Reading an Interface: A Minibinder on an Endonuclease-like Domain

The target is a PD-(D/E)XK endonuclease-like domain-containing protein from a Chloroflexota bacterium. The surface covered by the binder is mostly the edges and faces of strands. Val4, Val12, Leu14, Trp49, Val51 and Phe60 offer greasy contacts, while Lys10, Glu47 and Arg64 add charge. Loop residues such as Ser57 and Pro58 border the site.

Target sequence: MDAVACRGGKLVALDWKTSNGLYPEYALQVAAYAKALGEMTGNLVTEAWAVRLEKASPEFEARRVVDLDTAFIAFRAALYLWRAMQGKLLGEGT

The binder is a 66-residue minibinder. Its first strand and the loop after it face Val4 to Leu14 and Glu47 to Val51; its second, third and fourth strands lie near Phe60 to Arg64.

Starting binder sequence: QRMMIVRTKEDRKEAIRILEEMEKNGKADEPVRVAILTEDVVKGKAMTPKQVKKLIEEGKDVLIVV

The predicted pose of the binder on its target:
């Protein structure tokens, strides 16, 4: 996974796949990576892309994460849900 | 592989430096994957470092993979 930043920063995340496409859940992953990179570098990250490269072709596809803030909120919600499901949510009877 | 979005003056300067370094190091015909960032979904293709520099100098916003 690659990232590119400059002053005033933009993040590009590489999500390499062999031909299946670019799926919406990739936006959540890219958003999480972009947030982490912004925190590590001190830059505001305002742009992110999911990129699909092919091994046998110089062609590639890139899709912009339409709303990075919303994607990050969705990522956090999914993470919180997953963590909650690993523990007890309802009291146990006797 | 290294990916870059080229939009700002600083992005252009860094991208041109990298592309010129490729030309200096005998990779002038090495393909660079590039997409012009005109919309939210774009397709890219291979170009030479010289061709990519031309797009950047023309003011195009690009995503490059070097």

Structures and outcomes alike are computed: each verdict sums up how a prediction model sees the interface, not what a laboratory has measured. Each trial is compared with the reference, the best design so far, which at first is the starting binder.

1. True or false: lysine in place of Met4, proline in place of Glu30, and valine in place of both Arg33 and Gly44 strengthen predicted binding. In the reference, Met4 touches the target's Val4, and Glu30 has no steady contact. Arg33 reaches the backbone of Glu54 and Ser57 and lies against Pro58 and Phe60. Gly44 pairs with Phe60, backbone to backbone.

Result: False; predicted binding gets much weaker, and the reference stays. The model no longer places the binder with confidence, so there are no new contacts to read. Losing Arg33's polar reach may contribute, but four mutations share the blame.

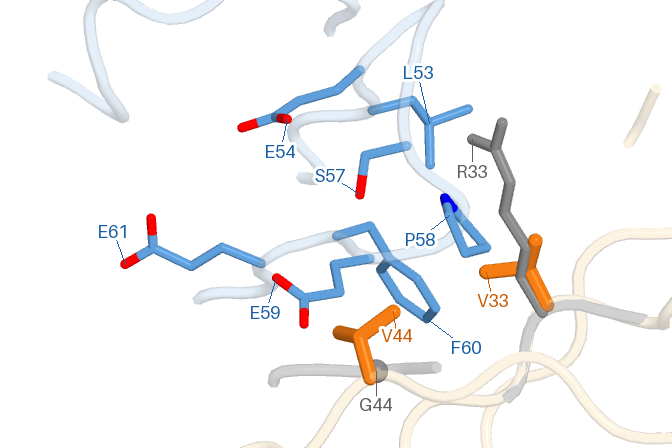
Close-up of valine in place of Arg33 and Gly44, laid onto the earlier pose, with old side chains gray, new ones orange and target residues, including Glu54, Ser57, Pro58 and Phe60, blue. Dashes in these pictures mark polar contacts in a single prediction; only those that persist from model to model count as bonds in the text.

2. What is the expected outcome of tryptophan in place of Arg7? This loop arginine forms a salt bridge with the target's Glu47.

Result: Likely impaired relative to the reference, which is kept. Trp7 lies against Lys10 and Glu47, and Leu63 gains Val12, but Met4 loses Val4. The likely reason is charge: tryptophan covers Glu47 but cannot neutralize it.

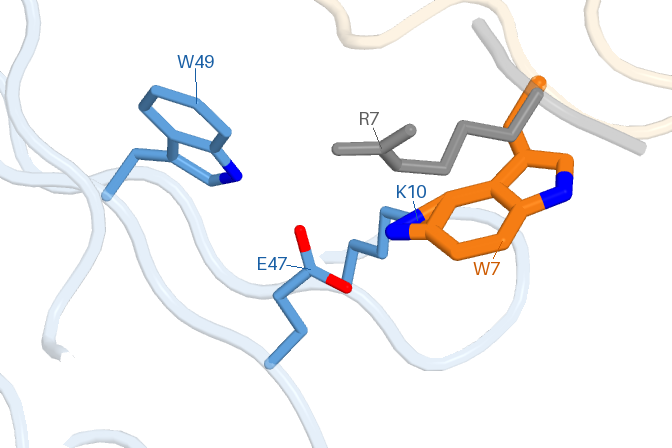
Close-up of tryptophan in place of Arg7, with the target's Lys10, Glu47 and Trp49.

3. What is the verdict on valine in place of Arg33 and Glu39, arginine in place of Val41, and tyrosine in place of Gly44? Arg33 and Gly44 make the contacts described in trial 1. Glu39 only grazes Trp49, and Val41 rests on the target's Arg63.

Result: Detrimental, by a large predicted margin; the reference is unchanged. No reliable placement emerges. Arg41 would bring positive charge towards Arg63, a plausible source of repulsion, though the trial cannot separate it from the other three mutations.

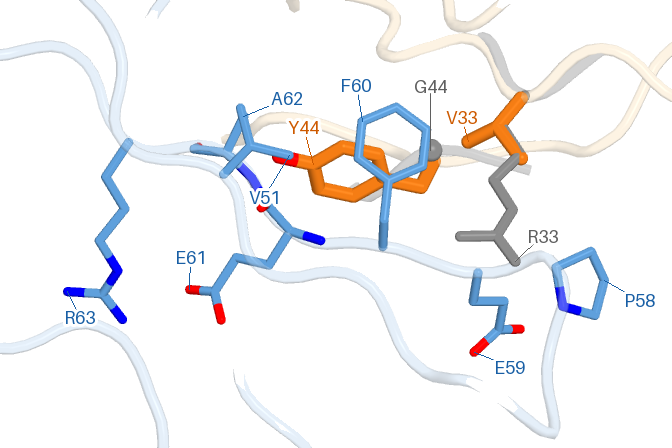
Close-up of valine in place of Arg33 and tyrosine in place of Gly44, laid onto the earlier pose, with target residues including Pro58, Phe60 and Arg63.

4. True or false: methionine in place of Gln1, lysine in place of Arg2, tryptophan in place of Asp40 and glycine in place of Leu63 strengthen predicted binding. Gln1 and Arg2 make only slight contact with the target's Asp2, and Gln1 also grazes Leu53. Asp40 forms a salt bridge and a backbone pairing with Arg64. Leu63 covers Phe60.

Result: False; predicted binding is far weaker, and the reference remains. The interface is no longer modelled with confidence. Tryptophan has no negative charge to offer Arg64 and glycine has no side chain to cover Phe60; either loss could matter.

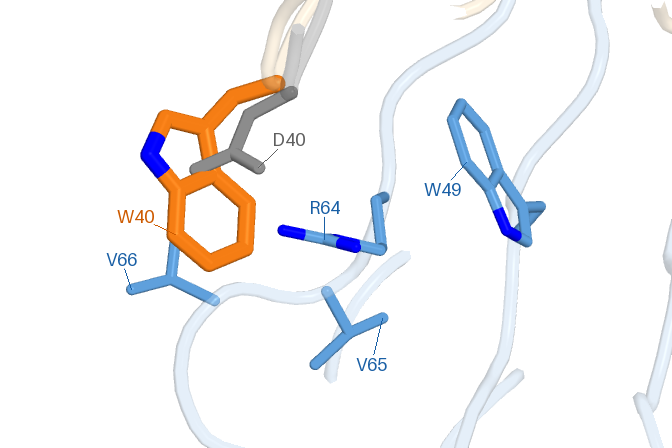
Close-up of tryptophan in place of Asp40, with the target's Trp49, Arg64, Val65 and Val66.

5. What is the expected outcome of leucine in place of Met4, whose side chain touches the target's Val4?

Result: Likely comparable to the reference, which stays in place. Leu4 makes no steady contact with the target. The prediction therefore seems to depend little on this one greasy touch.

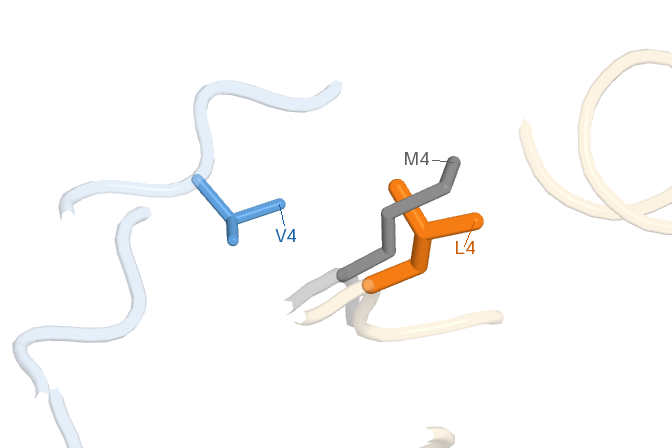
Close-up of leucine in place of Met4, with the target's Val4.

6. What is the verdict on arginine in place of Gln1, valine in place of Thr8, glutamine in place of Lys45 and methionine in place of Leu63? The first three old residues make only light contacts: Gln1 with Asp2 and Leu53, Thr8 with Cys6, Lys45 with Pro58 and Phe60. Leu63 covers Phe60.

Result: Neutral, as predicted; the reference is not replaced. The binder shifts. Met63 only brushes Phe60 and Ala62, while Met3 picks up Leu53 and loses Val51, and Ile5 exchanges Trp49 for Val4. Gains and losses may roughly cancel.

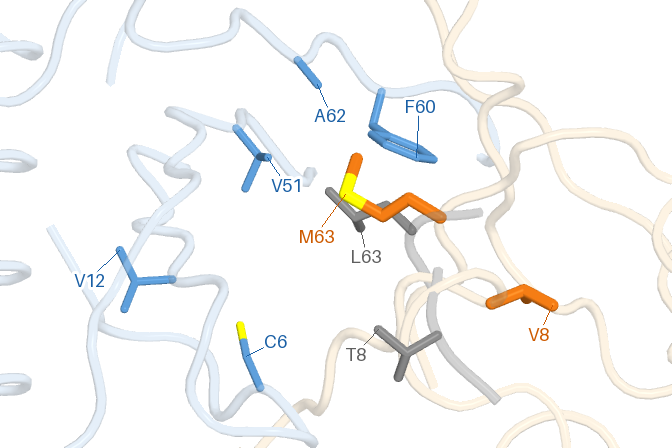
Close-up of methionine in place of Leu63 and valine in place of Thr8, with the target's Cys6, Val12, Val51, Phe60 and Ala62.

7. True or false: valine in place of Glu10, serine in place of Asp11, histidine in place of Arg33 and isoleucine in place of Val34 strengthen predicted binding. Glu10 lightly touches the target's Cys6 and Arg7, Asp11 rests on Cys6, and Val34 grazes Phe60. Arg33 still holds the Glu54 and Ser57 backbone.

Result: False; predicted binding weakens greatly, and the reference stands. The model finds no dependable arrangement. Histidine is shorter than arginine and may not span the same distance, but the effect cannot be pinned on it alone.

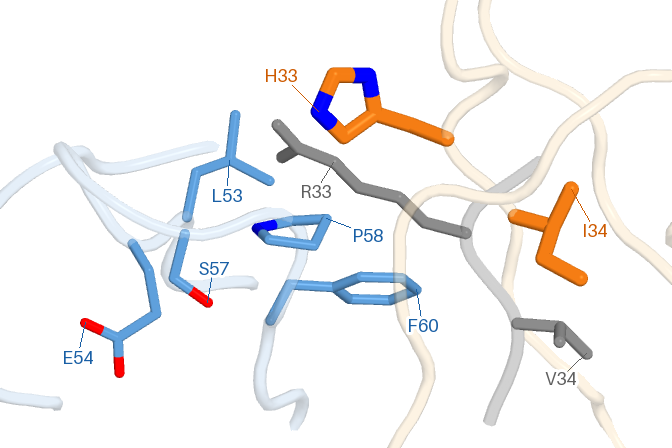
Close-up of histidine in place of Arg33 and isoleucine in place of Val34, with the target's Leu53, Glu54, Ser57, Pro58 and Phe60.

8. What is the expected outcome of valine in place of Arg7, threonine in place of Glu39, tyrosine in place of Ala46 and alanine in place of Leu63? Arg7 pairs with Glu47, Glu39 grazes Trp49, Ala46 sits on Pro58, and Leu63 covers Phe60.

Result: Likely badly impaired relative to the reference, which is retained. Confidence in the placement is lost. Valine removes the charge facing Glu47 and alanine shrinks the cover over Phe60, so both are suspects; neither is proven.

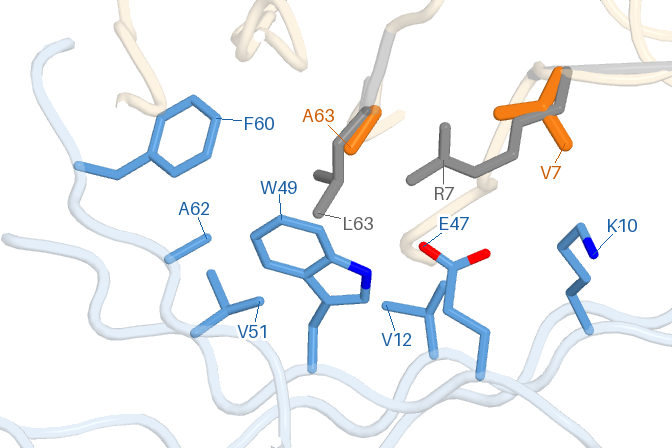
Close-up of valine in place of Arg7 and alanine in place of Leu63, laid onto the earlier pose, with target residues including Glu47, Trp49 and Phe60.

9. What is the verdict on alanine in place of Val41, which rests on the target's Arg63?

Result: Neutral in the prediction, so the reference carries on. Ala41 brushes Ala62 and Arg63, Arg33 gains a hydrogen bond to the backbone of Pro58, and Arg7 packs less closely on Glu47. The smaller side chain appears to be tolerated here.

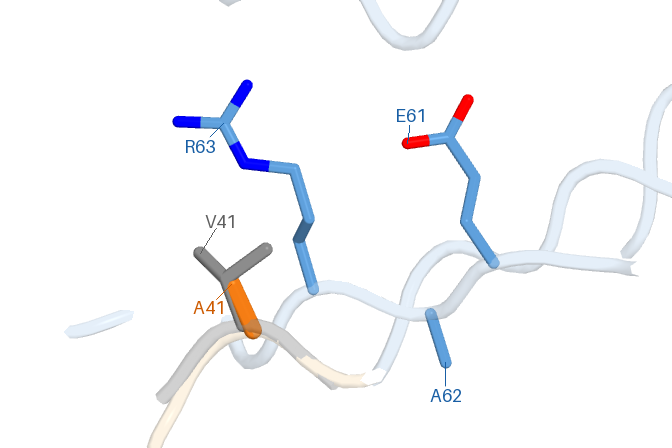
Close-up of alanine in place of Val41, with the target's Glu61, Ala62 and Arg63.

10. True or false: phenylalanine in place of Leu37 strengthens predicted binding. Leu37 lies against the target's Trp49.

Result: False; predicted binding gets far weaker, and the reference holds. Phe37 still meets Trp49 and Val42 gains Ala62, but Met4, Ile5 and Arg7 lose packing on Val4, Trp49 and Glu47. The bulkier ring may push the first strand and its loop out of place.

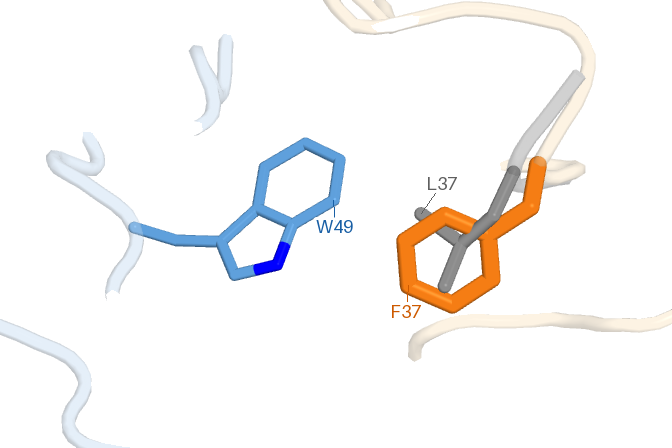
Close-up of phenylalanine in place of Leu37, with the target's Trp49.

11. What is the expected outcome of valine in place of Asp11, aspartate in place of Leu37, tryptophan in place of Asp40 and threonine in place of Lys43? Asp11 rests on Cys6, Leu37 on Trp49, and Asp40 pairs with Arg64. Lys43 grazes Phe60 and Glu61.

Result: Likely severely impaired relative to the reference, which does not change. No trustworthy interface is modelled. A charged aspartate is a poor match for the greasy face of Trp49, one possible cause among four mutations.

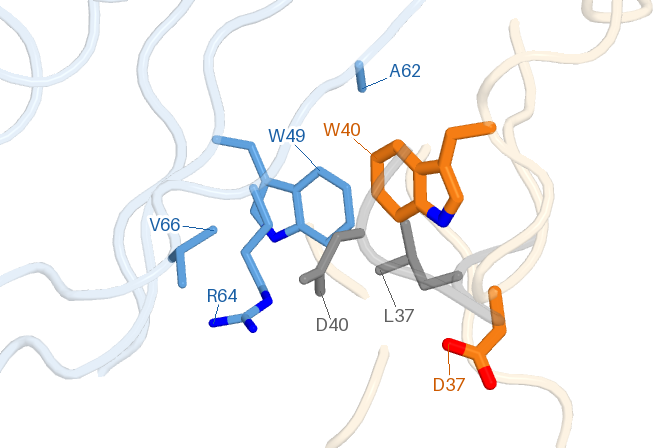
Close-up of tryptophan in place of Asp40 and aspartate in place of Leu37, laid onto the earlier pose, with the target's Trp49, Ala62, Arg64 and Val66.

12. What is the verdict on glutamate in place of Ala46, which sits on the target's Pro58?

Result: Neutral, by prediction; the reference is kept. Glu46 still covers Pro58. Elsewhere Ile5 and Asp11 gain Lys10, the latter through a salt bridge, while Met3, Met4 and Arg33 each lose a packing contact. This exchange may explain the even outcome.

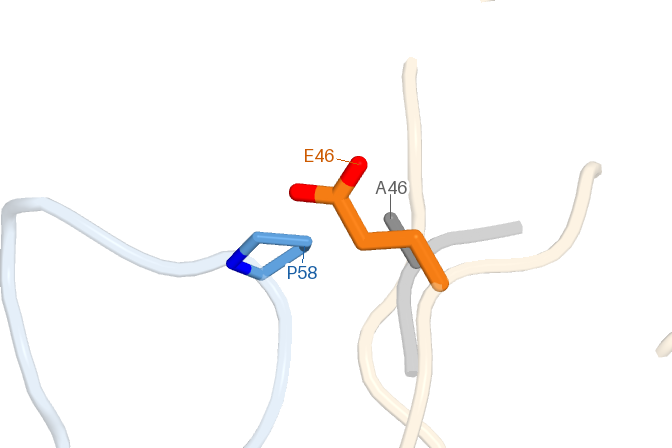
Close-up of glutamate in place of Ala46, with the target's Pro58.

13. True or false: serine in place of Glu10, alanine in place of Asp40, glutamine in place of Ala46 and arginine in place of Leu63 strengthen predicted binding. Glu10 grazes Cys6 and Arg7, Asp40 pairs with Arg64, Ala46 sits on Pro58, and Leu63 covers Phe60.

Result: False; predicted binding drops sharply, and the reference survives. The binder has no confident placement. Alanine cannot form the salt bridge to Arg64, which may hurt, but the mutations were not tested apart.

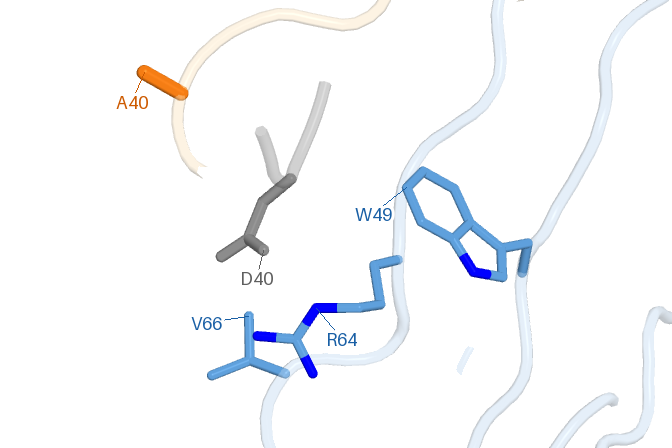
Close-up of alanine in place of Asp40, laid onto the earlier pose, with the target's Trp49, Arg64 and Val66.

14. What is the expected outcome of isoleucine in place of Val65, which only grazes the target's Leu53?

Result: Likely improved relative to the reference, so Ile65 is carried forward. It now packs against Phe60. Asp11 gains a salt bridge with Lys10 and Arg33 a hydrogen bond to Pro58's backbone, while Met3 and Met4 lose contacts with Val51 and Val4. The slightly larger greasy side chain probably covers Phe60 better.

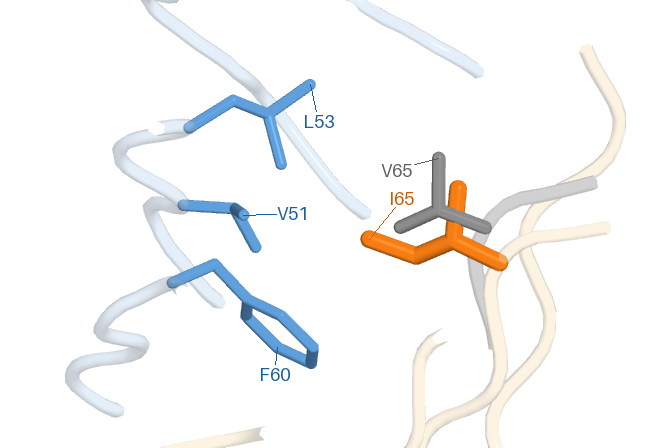
Close-up of isoleucine in place of Val65, with the target's Val51, Leu53 and Phe60.

15. What is the verdict on valine in place of Met3, tyrosine in place of Glu14, and glycine in place of both Glu39 and Ala46? In the new reference, Met3 touches Val4, Val12 and Leu14; Glu14 forms a salt bridge with the target's Arg7; Glu39 grazes Trp49; Ala46 sits on Pro58.

Result: Beneficial, as predicted, and all four mutations join the reference. Val3 keeps its contacts and adds Cys6, Tyr14 lies against Arg7, and Gln1 gains Leu14. Gly46 barely reaches Pro58, Ile5 loses Trp49, and Arg33 loses its bond to Pro58's backbone. Fuller greasy contact by the first strand may help, but no single mutation can be credited.

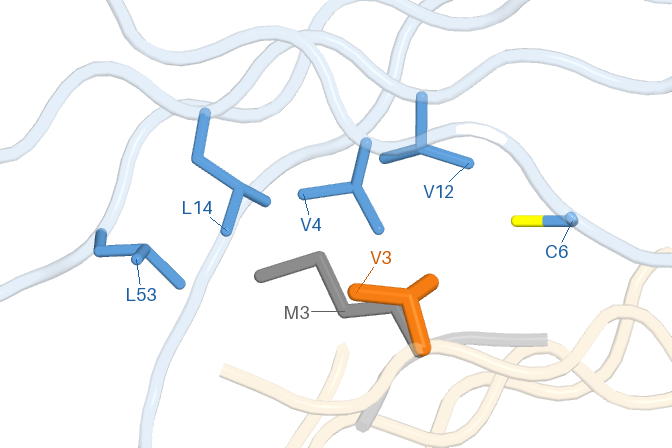
Close-up of valine in place of Met3, with the target's Val4, Cys6, Val12, Leu14 and Leu53.

16. True or false: proline in place of Leu37, asparagine in place of Asp40, tyrosine in place of Lys45 and phenylalanine in place of Leu63 strengthen predicted binding. Leu37 lies on Trp49, Asp40 pairs with Arg64, Lys45 grazes Pro58 to Phe60, and Leu63 covers Trp49 and Phe60.

Result: False; predicted binding is much weaker, and the reference from trial 15 stays. Pro37 loses Trp49. Asn40 keeps hydrogen bonds to Arg64 but not the salt bridge, Tyr45 changes little, and Phe63 adds Ala62. Val3 loses Cys6 and Val12. The missing charge pair and Trp49 contact are plausible causes, not separable ones.

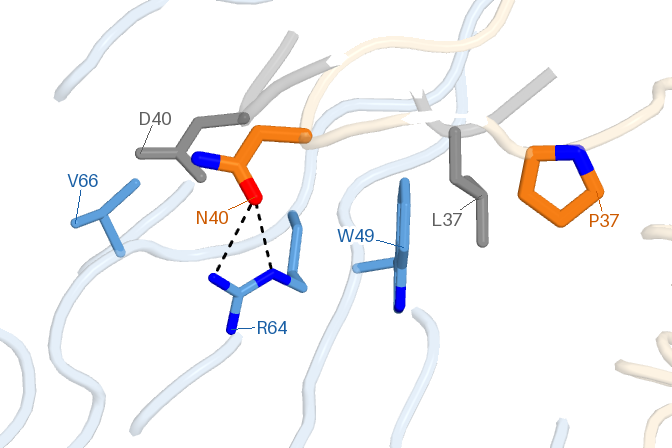
Close-up of asparagine in place of Asp40 and proline in place of Leu37, with the target's Trp49, Arg64 and Val66.

17. What is the expected outcome of tyrosine in place of Glu10, threonine in place of Asp11, glycine in place of Lys43 and leucine in place of Lys45? Glu10 grazes the target's Arg7, Asp11 forms a salt bridge with Lys10, and Lys43 and Lys45 lightly touch the Phe60 region.

Result: Likely greatly impaired relative to the reference, which is kept. Tyr10 packs on Arg7 and Thr11 on Cys6, while Gly43 and Leu45 still make only light contact. Val3 loses Cys6 and Val12, and Gln1 loses Leu14. Losing the negative charge facing Lys10 may contribute, but the contacts do not fully explain so large a drop.

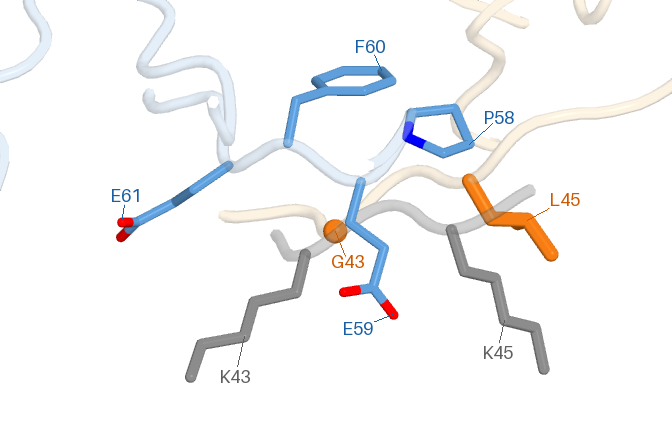
Close-up of leucine in place of Lys45 and glycine in place of Lys43, with the target's Pro58, Glu59, Phe60 and Glu61.

The best design overall is the one from trial 15, carrying Val3, Tyr14, Gly39, Gly46 and Ile65. It is predicted to be far better than the starting binder.

Final binder sequence: QRVMIVRTKEDRKYAIRILEEMEKNGKADEPVRVAILTGDVVKGKGMTPKQVKKLIEEGKDVLIIV

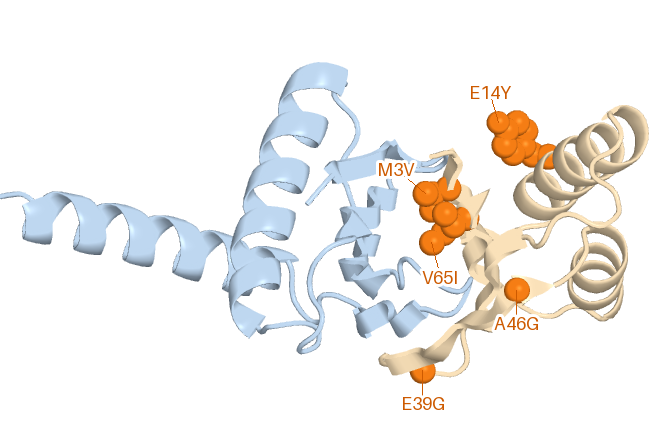
The whole final complex, with the target pale blue, the binder pale orange and the side chains that differ from the start shown as orange spheres.

What this target wants from a binder

The predictions favor a greasy first strand, with Val3 against Val4, Cys6, Val12 and Leu14, and a greasy fourth strand, with Leu63 and Ile65 over Phe60. Isoleucine at 65 has the clearest support, since it was tested alone. Position 4 matters less: leucine there changes nothing overall.

Charges should answer their partners. Arg7 suits Glu47, and tryptophan tested alone there is predicted to be worse. Asp40 facing Arg64 and Asp11 facing Lys10 look worth keeping, although their replacements were always tested in groups. The same caution applies to Arg33, near Pro58 and Phe60, and to Gly44, whose backbone pairs with Phe60.

Leu37 fits Trp49, and even phenylalanine is predicted to be costly there. Positions 41 and 46 are more forgiving: alanine at 41 and glutamate at 46 each leave the prediction level. The predictions advise against bulk at position 37, against giving up the charge facing Glu47, and, less certainly, against changing several contact residues at once.